# Mutating an antibody Fv against ZapA

The target is cell division protein ZapA from Bacteroidota: MATTYQEEGKNLKINVFIADEKYAILIPRNEHQSDEEEIIRRSAKRVNDAIRELESVQKGITRVNSLAMVALQLAVNLSKLSAAHQSRENDIEKSLRELEAELGEEVKRINEYISKE

The starting Fv, with heavy (H:) and light (L:) chains each numbered sequentially: VH: DVQLQESGPSLVKPSQTLSLTCSVTGDPESVYVLSWIRKFPGNRLEYMGYVFLDLFANYNPSLKSRISITRDTSKNQYYLDLNSVTTEDTATYYCANGSGSYWGQGTLVTVSA VL: DIVLTQSPATLSVTPGNSVSLSCRASQSVNSDLHWYQQKSHESPRLLIKAASTRLSGIPSRFSGSGSGTDFTLSINSVETEDFGMYFCQQDNQFPATFGGGTKLEIK

Computed backbone of the complex, before any changes:
Amino acid sequence: MATTYQEEGKNLKINVFIADEKYAILIPRNEHQSDEEEIIRRSAKRVNDAIRELESVQKGITRVNSLAMVALQLAVNLSKLSAAHQSRENDIEKSLRELEAELGEEVKRINEYISKE
Amino acid sequence: DVQLQESGPSLVKPSQTLSLTCSVTGDPESVYVLSWIRKFPGNRLEYMGYVFLDLFANYNPSLKSRISITRDTSKNQYYLDLNSVTTEDTATYYCANGSGSYWGQGTLVTVSA
Amino acid sequence: DIVLTQSPATLSVTPGNSVSLSCRASQSVNSDLHWYQQKSHESPRLLIKAASTRLSGIPSRFSGSGSGTDFTLSINSVETEDFGMYFCQQDNQFPATFGGGTKLEIK
């Protein structure tokens, strides 16, 4: 009788488990619905796996503290990813400026040839 | 699936630092805790400690300040450094994930003059 | 540190017979007791976690029981591939500790 999906107006309701608790998540009804559900479920699994591994080596840790440590690591990963992305964007921009300059010199040489004729 | 592989020297002289690497392949993003365990001659196992990703490590008090467990975030590699070794540190060294469901094959390190 | 005492040190058995391996903790570890198998020239293999939970891929002839200080690994109808070393491990209190092992060998 329980269903994974319920009608919530313009949204669908899915249930996921995080740290042994059930949460109802609303996702938009659109062409990306199945991709969003997969991302949410995969993300919940990642959180649960991290909690399980940490609690397996530090048994005295509370669930609240294990969640805090997992959240902190995810935030650190996001910060590092954002920094790496920005650095990559800067490198691409520099390379494009260098290419633009090289092409400009080539155009200049071609224009000089054409003007002699 | 996760594959773990220890690497490093097989012979270390007393008073030197033993340094080992654990390389993670297959699904390295599924490893959140990396532990080091050693097996002495005579089949005695000792849990040395672990590191939780990039945040903190916890060490067996028996190793005091001689041990360091670290991670290189860019290479999917974890490191064990054990300072001031003696012949009593001769053992097979293993890396394993936090739950113990994946283990490396182990590497024998002999400490002798 | 919590001391785990495994008995017997060596257990000789004819294939087809059933055996029980004992692990006793110096203080309660609740159900935070795990069983590993290690064959010659191999790494440890986790069989049972949390006293009684068999890992995926482990044959049903392996079972674990107990809580607190007294734990048992049972192997029903031992097969030739089961011979080797068996270790218990606790992680109730850091640092995790291991028992001295039981060698299961052919009689």
């Amino acid at each position: 009788m329980a269903t994974t999906y319920q009608e919530e107006g313009k949204n669908l309701k899915i249930n996921v488990f995080i740290a042994d608790e059930k949460y109802a998540i609303l996702i938009p009804r659109n062409e990306h619905q199945s991709d969003e559900e997969e991302i949410i479920r995969r993300s919940a699994k990642r959180v649960n796996d991290a909690i399980r591994e940490l609690e397996s080596v530090q048994k005295g840790i509370t669930r609240v503290n294990s969640l805090a440590m997992v959240a902190l690591q995810l935030a650190v990963n996001l910060s590092k990813l954002s920094a790496a992305h920005q650095s990559r964007e800067n490198d691409i921009e520099k390379s494009l400026r260098e290419l633009e300059a090289e092409l400009g010199e080539e155009v200049k040489r071609i224009n000089e040839y054409i003007s002699k004729e | 699936d996760v594959q773990l592989q220890e690497s490093g020297p097989s012979l270390v002289k007393p008073s030197q630092t033993l340094s080992l690497t654990c390389s993670v392949t297959g699904d390295p993003e599924s490893v959140y805790v990396l532990s080091w365990i050693r097996k002495f001659p005579g089949n005695r196992l000792e849990y040395m400690g672990y590191v939780f990703l990039d945040l903190f490590a916890n060490y067996n008090p028996s190793l005091k300040s001689r041990i360091s467990i670290t991670r290189d975030t860019s290479k999917n590699q974890y490191y064990l450094d054990l300072n001031s070794v003696t012949t009593e540190d001769t053992a097979t060294y293993y890396c394993a994930n936090g739950s113990g469901s994946y283990w490396g094959q182990g590497t024998l390190v002999t400490v002798s003059a | 540190d919590i001391v785990l005492t495994q008995s017997p040190a060596t257990l000789s058995v004819t294939p087809g017979n059933s055996v029980s391996l004992s692990c006793r903790a110096s203080q309660s570890v609740n159900s935070d007791l795990h069983w590993y198998q290690q064959k010659s020239h191999e790494s440890p293999r986790l069989l049972i976690k949390a006293a009684s939970t068999r890992l995926s891929g482990i044959p049903s002839r392996f079972s674990g029981s107990g809580s607190g200080t007294d734990f048992t690994l049972s192997i029903n109808s031992v097969e030739t591939e089961d011979f080797g070393m068996y270790f218990c491990q606790q992680d109730n209190q850091f640092p995790a500790t291991f028992g001295g092992g039981t060698k299961l060998e052919i009689k």

All structures and binding effects described here are computed predictions, and none is an experimental measurement.

## Round 1: H:Phe52Trp

H:Phe52, in CDR-H2, rests against the target's hydrophobic Leu54, Met69 and Val70. Would a larger tryptophan be a step backward for this binder?

Prediction: No, more like standing still. Tryptophan keeps those contacts, touches target Ala50 and hydrogen-bonds to its backbone. Other binder residues lose hydrogen bonds to target Glu53 and Gln58, which may cancel the gain. The starting design remains the current lead.

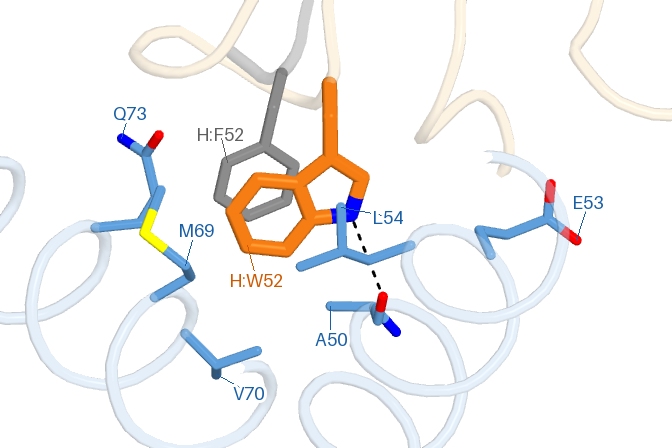
H:Phe52Trp, with the old side chain gray, the new one orange, and target residues including Ala50, Leu54, Met69 and Val70 blue. Here and below, any dashes link polar atoms that lie close in one sampled model; the description keeps to bonds found in a majority of the models.

## Round 2: H:Phe56Tyr + H:Asn58Ile

In CDR-H2, H:Phe56 lies against target Leu54 and Met69, while H:Asn58 grazes target Gln58. In the model, does this pair of mutations tighten or loosen the complex?

Prediction: Neither, and the current lead stays. Tyrosine keeps Met69 but trades Leu54 for a hydrogen bond to Gln58, plausibly an even exchange. Isoleucine finds no steady partner, and L:Asp91 settles against target Lys59.

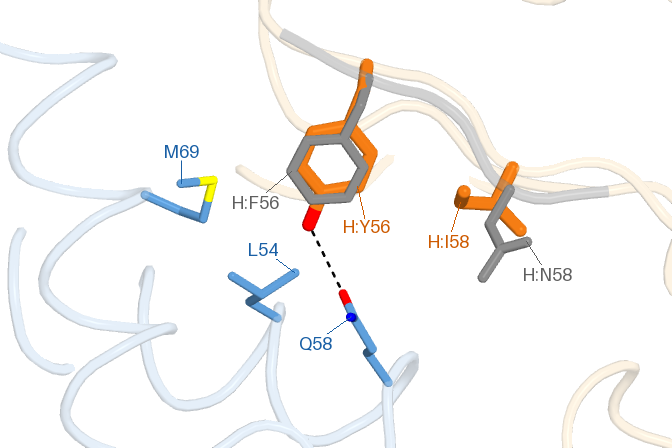
H:Phe56Tyr + H:Asn58Ile beside target Leu54, Gln58 and Met69.

## Round 3: H:Tyr32Arg + L:Asp91Phe

H:Tyr32, in CDR-H1, lies along target Arg46, Asp49, Ala50 and Glu53, with a backbone hydrogen bond to Glu53. L:Asp91, in CDR-L3, brushes target Ser56 and Lys59. Could you tell whether this variant loses or gains predicted affinity?

Prediction: It loses affinity in the model and is dropped. No reliable bound structure emerges. Arginine may be a poor substitute for a flat ring against the helix, or phenylalanine may crowd its site, but the two effects cannot be separated.

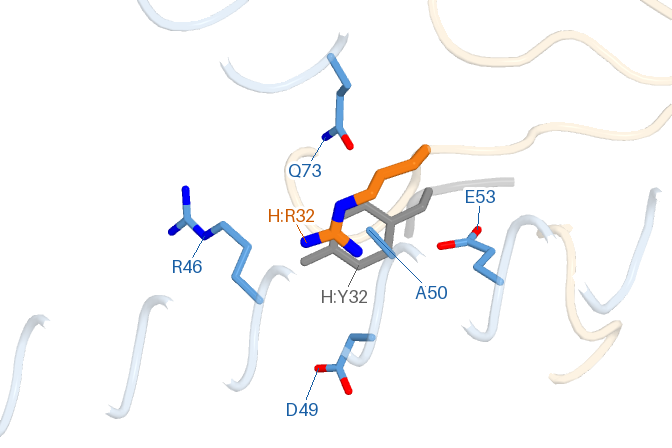
H:Tyr32Arg with target Arg46, Asp49, Ala50 and Glu53.

## Round 4: H:Glu29Asp

H:Glu29, in CDR-H1, forms a salt bridge with target Arg46. Would shortening it to aspartate set the binder back?

Prediction: No, it holds about level, and the current lead is kept. The salt bridge survives, and H:Asp54 adds packing against target Gln73. Flexible Arg46 can apparently reach either acid.

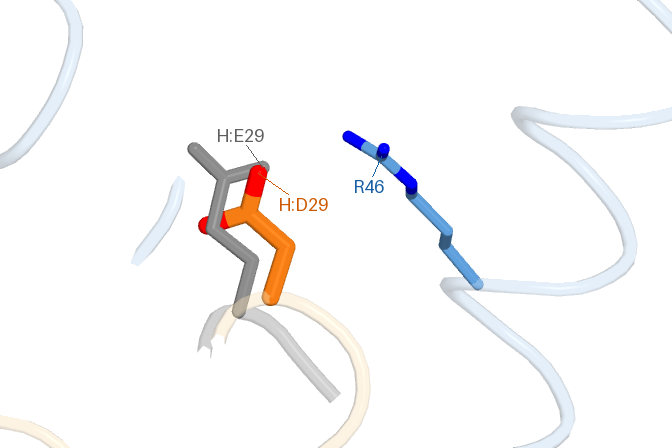
H:Glu29Asp next to target Arg46.

## Round 5: L:Asp32Pro

L:Asp32, in CDR-L1, leans on Lys59 in a target loop. Does proline tighten or loosen the modelled complex?

Prediction: Neither, so it is not adopted. Proline only skims Lys59, while H:Val33 picks up target Leu54. The aspartate's contact may be worth little, or the new packing may offset its loss.

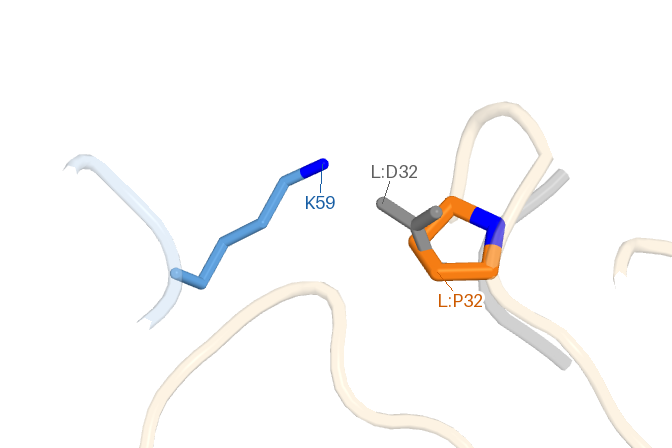
L:Asp32Pro and target Lys59.

## Round 6: L:Asn92Glu

L:Asn92, in CDR-L3, has only a glancing contact with target Lys59. Would you expect glutamate to lose or gain affinity relative to the current lead?

Prediction: Neither gain nor loss is computed, and asparagine stays. Despite its complementary charge, glutamate remains at the fringe of Lys59 and forms no salt bridge, which probably explains the tie.

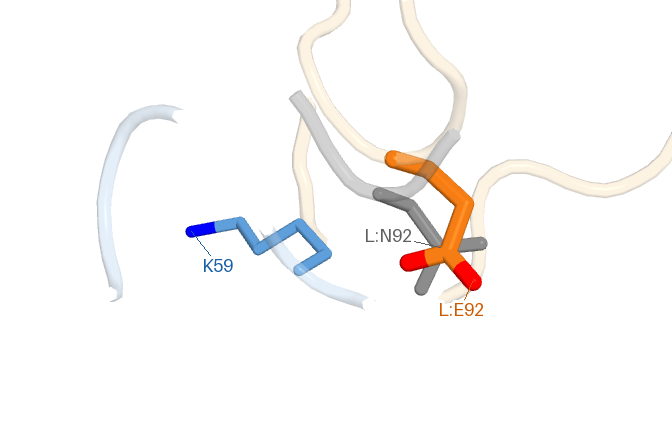
L:Asn92Glu and target Lys59.

## Round 7: H:Phe52Gly

Glycine removes the H:Phe52 ring that covers target Leu54, Met69 and Val70. Would that be a step backward?

Prediction: Yes, predicted binding worsens, and phenylalanine stays. The model cannot place this variant with confidence. Since tryptophan is tolerated, the hydrophobic patch seems to need a large side chain over it.

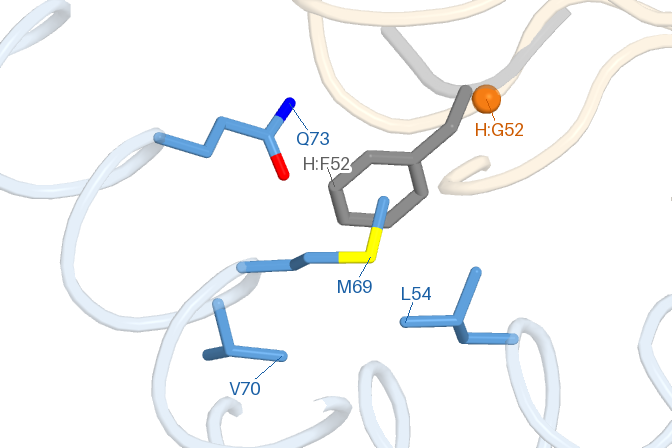
H:Phe52Gly with target Leu54, Met69, Val70 and Gln73.

## Round 8: H:Asp54Arg

H:Asp54, in CDR-H2, hydrogen-bonds to target Gln73 through both backbone and side chain. Does arginine tighten or loosen the computed complex?

Prediction: It loosens the modelled complex and is set aside. With no dependable structure, the reason is a guess: a long, positive side chain may fit poorly beside Gln73 or be repelled by nearby target Lys80.

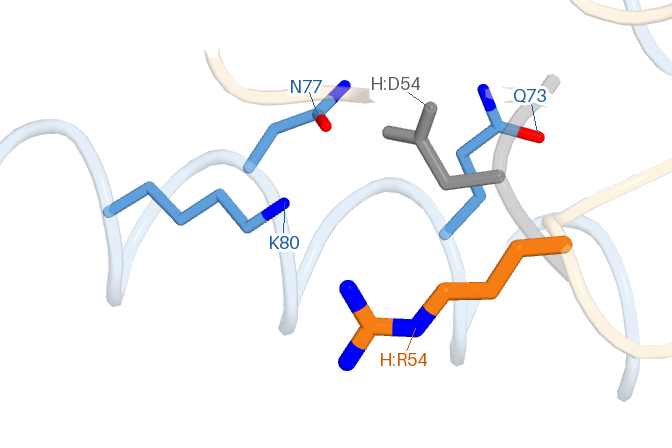
H:Asp54Arg with target Gln73, Asn77 and Lys80.

## Round 9: L:Asp91Ser

L:Asp91, in marginal contact with target Ser56 and Lys59, now becomes a small, neutral serine. Can you say whether predicted affinity falls or rises?

Prediction: It rises in the model, and this variant becomes the current lead. The serine's backbone hydrogen-bonds to that of Lys59. H:Val33 and H:Tyr50 gain packing against target Leu54, and H:Phe52 reaches target Ala50. In exchange, H:Leu55 leaves target Leu72, H:Phe56 leaves Leu54, and H:Gly98 loses its hydrogen bond to Ser56. Removing a charge with no firm partner may let the Fv seat more comfortably.

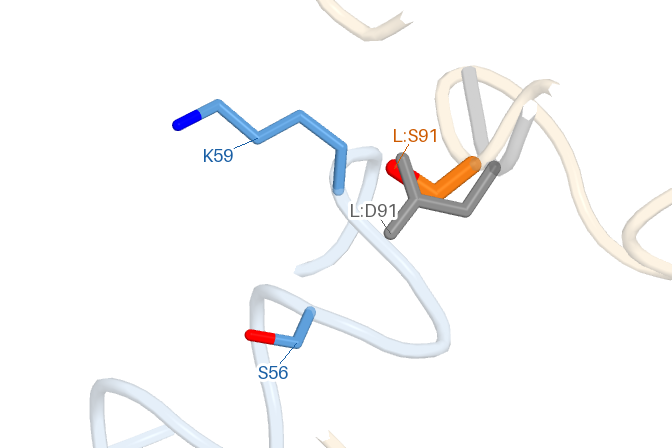
L:Asp91Ser beside target Ser56 and Lys59.

## Round 10: H:Tyr50Arg

H:Tyr50, in CDR-H2, presses against target Leu54 and Val57 and hydrogen-bonds to target Gln58. Would arginine be a step backward?

Prediction: Yes, predicted binding worsens greatly, and tyrosine is retained. No convincing bound arrangement is found. Arginine can donate hydrogen bonds, but it probably puts a charge against nonpolar side chains that an aromatic ring covers well.

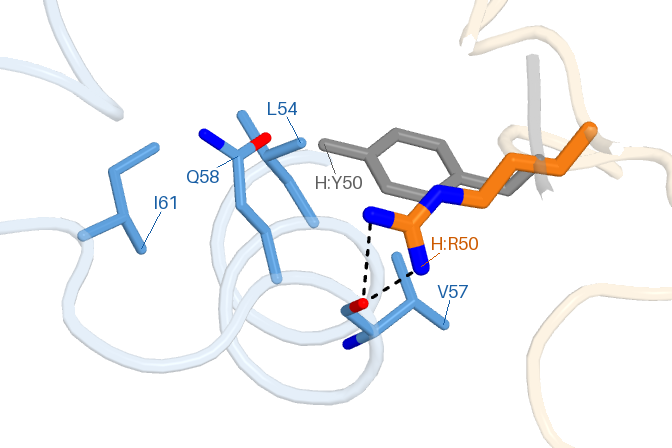
H:Tyr50Arg with target Leu54, Val57, Gln58 and Ile61.

## Round 11: L:Asp32Gln

L:Asp32 still rests on target Lys59. In the model, does a longer, neutral glutamine tighten or loosen the complex?

Prediction: It loosens the modelled complex and is not kept. Glutamine maintains the Lys59 contact, but H:Phe52 loses target Ala50. H:Leu55 regains target Leu72 while giving up target Val76 and a backbone hydrogen bond to target Gln73. Proline removes the same charge without harm, so these distant shifts are a likelier cause than the lost charge.

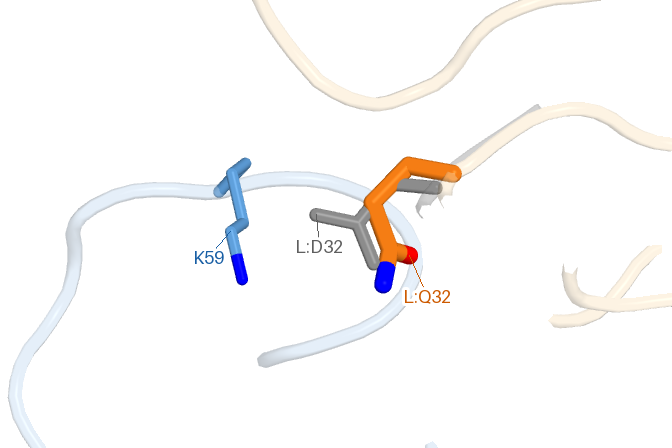
L:Asp32Gln and target Lys59.

## Round 12: H:Ser30Pro

H:Ser30, in CDR-H1, scarcely reaches target Glu53. Could you tell whether proline loses or gains predicted affinity?

Prediction: It loses affinity in the model, so serine stays. Proline has no lasting target contact, and neighboring H:Glu29 leaves its salt bridge with target Arg46 to sit near the like-charged target Asp49. Some packing on target Leu54 and Val76 also goes, although H:Leu55 recovers target Leu72 and L:Asp32 forms a salt bridge with target Lys59. Proline's constrained backbone may reshape the loop and misdirect H:Glu29.

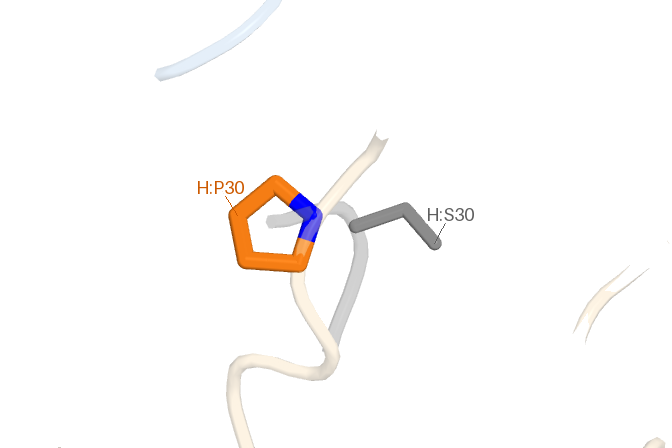
H:Ser30Pro, with no target residue close enough to draw.

## Round 13: H:Glu29Tyr + H:Gly98Ile

H:Glu29 pairs with target Arg46, and H:Gly98, in CDR-H3, lightly contacts target Glu53, Ser56 and Val57. Would two bulkier residues set the binder back?

Prediction: Yes, predicted binding is far worse, and the pair is discarded. The model offers no trustworthy placement. Tyrosine cannot supply the salt bridge, and isoleucine may lack room against the helix. Either or both could be responsible.

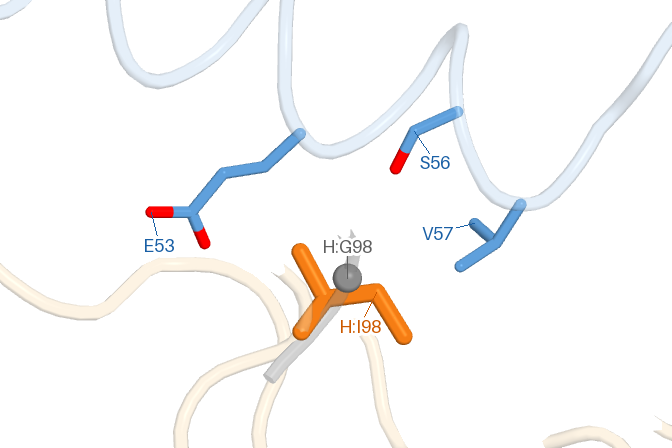
H:Gly98Ile with target Glu53, Ser56 and Val57.

## Round 14: H:Asp54Ser + L:Asp32Tyr

H:Asp54 hydrogen-bonds to target Gln73, and L:Asp32 sits against target Lys59. Does replacing them with serine and tyrosine tighten or loosen the modelled complex?

Prediction: It tightens the modelled complex greatly, and this variant becomes the current lead. Serine preserves the hydrogen bonds to Gln73, while tyrosine both packs against Lys59 and hydrogen-bonds to it. H:Tyr50, H:Leu53 and H:Leu55 add packing against target Gln58, Val70 and Leu72 respectively, though L:Ser91 loses its backbone bond to Lys59.

An aromatic ring may suit lysine's long hydrocarbon stem, and compact serine may fit beside Gln73 where arginine does not. Neither mutation is tested alone, so the credit belongs to the pair.

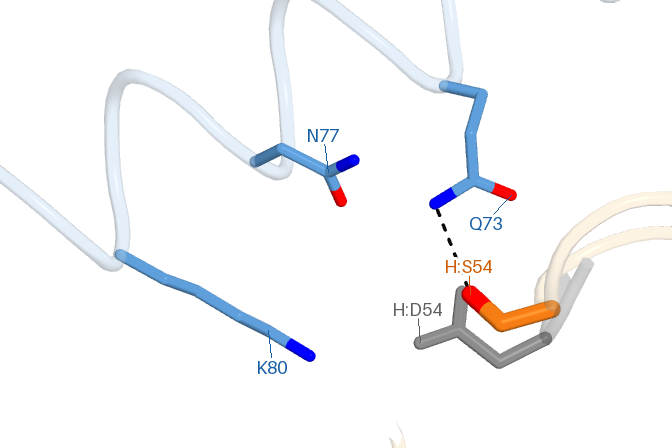
H:Asp54Ser with target Gln73, Asn77 and Lys80.

## Round 15: H:Tyr32Gln + L:Phe94Asn

H:Tyr32 covers target Asp49, Ala50 and Glu53, and its backbone bonds to Glu53. L:Phe94, in CDR-L3, lies against target Gln58. Would you expect these two amide side chains to lose or gain affinity?

Prediction: The variant loses a great deal of computed affinity and is rejected. Glutamine keeps the tyrosine's contacts, but asparagine has no stable hold on the target. Gln58 also loses packing from H:Tyr50 and a hydrogen bond from H:Asn58. This suggests damage around Gln58, although losing the H:Tyr32 ring may matter too.

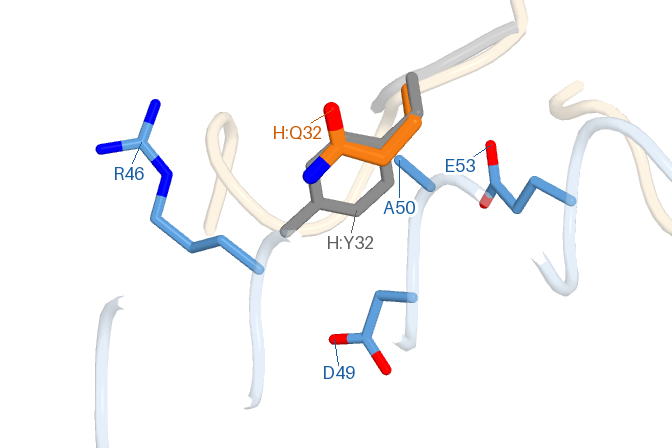
H:Tyr32Gln with target Arg46, Asp49, Ala50 and Glu53.

## The resulting design: H:Asp54Ser + L:Asp32Tyr + L:Asp91Ser

The best design carries the mutations from rounds 9 and 14. It is predicted to bind far better than the start, with moderate confidence in the modelled interface.

Its sequence: VH: DVQLQESGPSLVKPSQTLSLTCSVTGDPESVYVLSWIRKFPGNRLEYMGYVFLSLFANYNPSLKSRISITRDTSKNQYYLDLNSVTTEDTATYYCANGSGSYWGQGTLVTVSA VL: DIVLTQSPATLSVTPGNSVSLSCRASQSVNSYLHWYQQKSHESPRLLIKAASTRLSGIPSRFSGSGSGTDFTLSINSVETEDFGMYFCQQSNQFPATFGGGTKLEIK

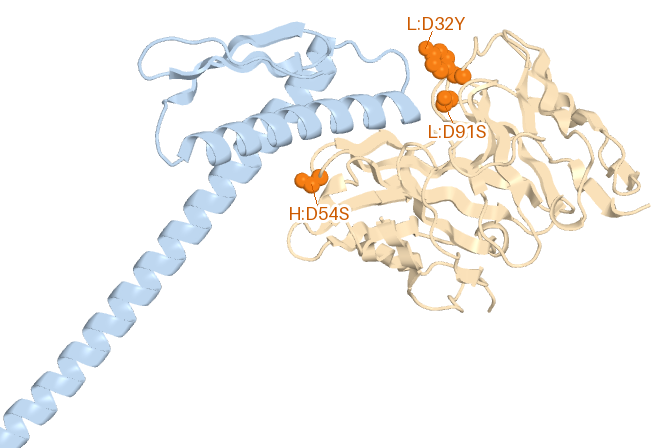
The whole complex, with the target pale blue, the binder pale orange, and side chains that differ from the start as orange spheres.

## What ZapA wants from a binder

The predictions favor aromatic rings at H:50 and H:52 over the target's helical patch of Leu54, Val57, Met69 and Val70, with H:Leu53, H:Leu55 and H:Phe56 extending the nonpolar cover. Around this core, they favor an acid at H:29 for target Arg46 and a short hydrogen-bonding residue at H:54 for target Gln73. Near target Lys59, they favor serine at L:91 and, at least alongside H:Ser54, tyrosine at L:32.

The predictions argue against arginine at H:50 or H:54, glycine at H:52, proline at H:30 and glutamine at L:32. They also support keeping H:Tyr32 against target Glu53, L:Phe94 against target Gln58 and the tiny H:Gly98 beside target Ser56, though that evidence comes only from paired mutations.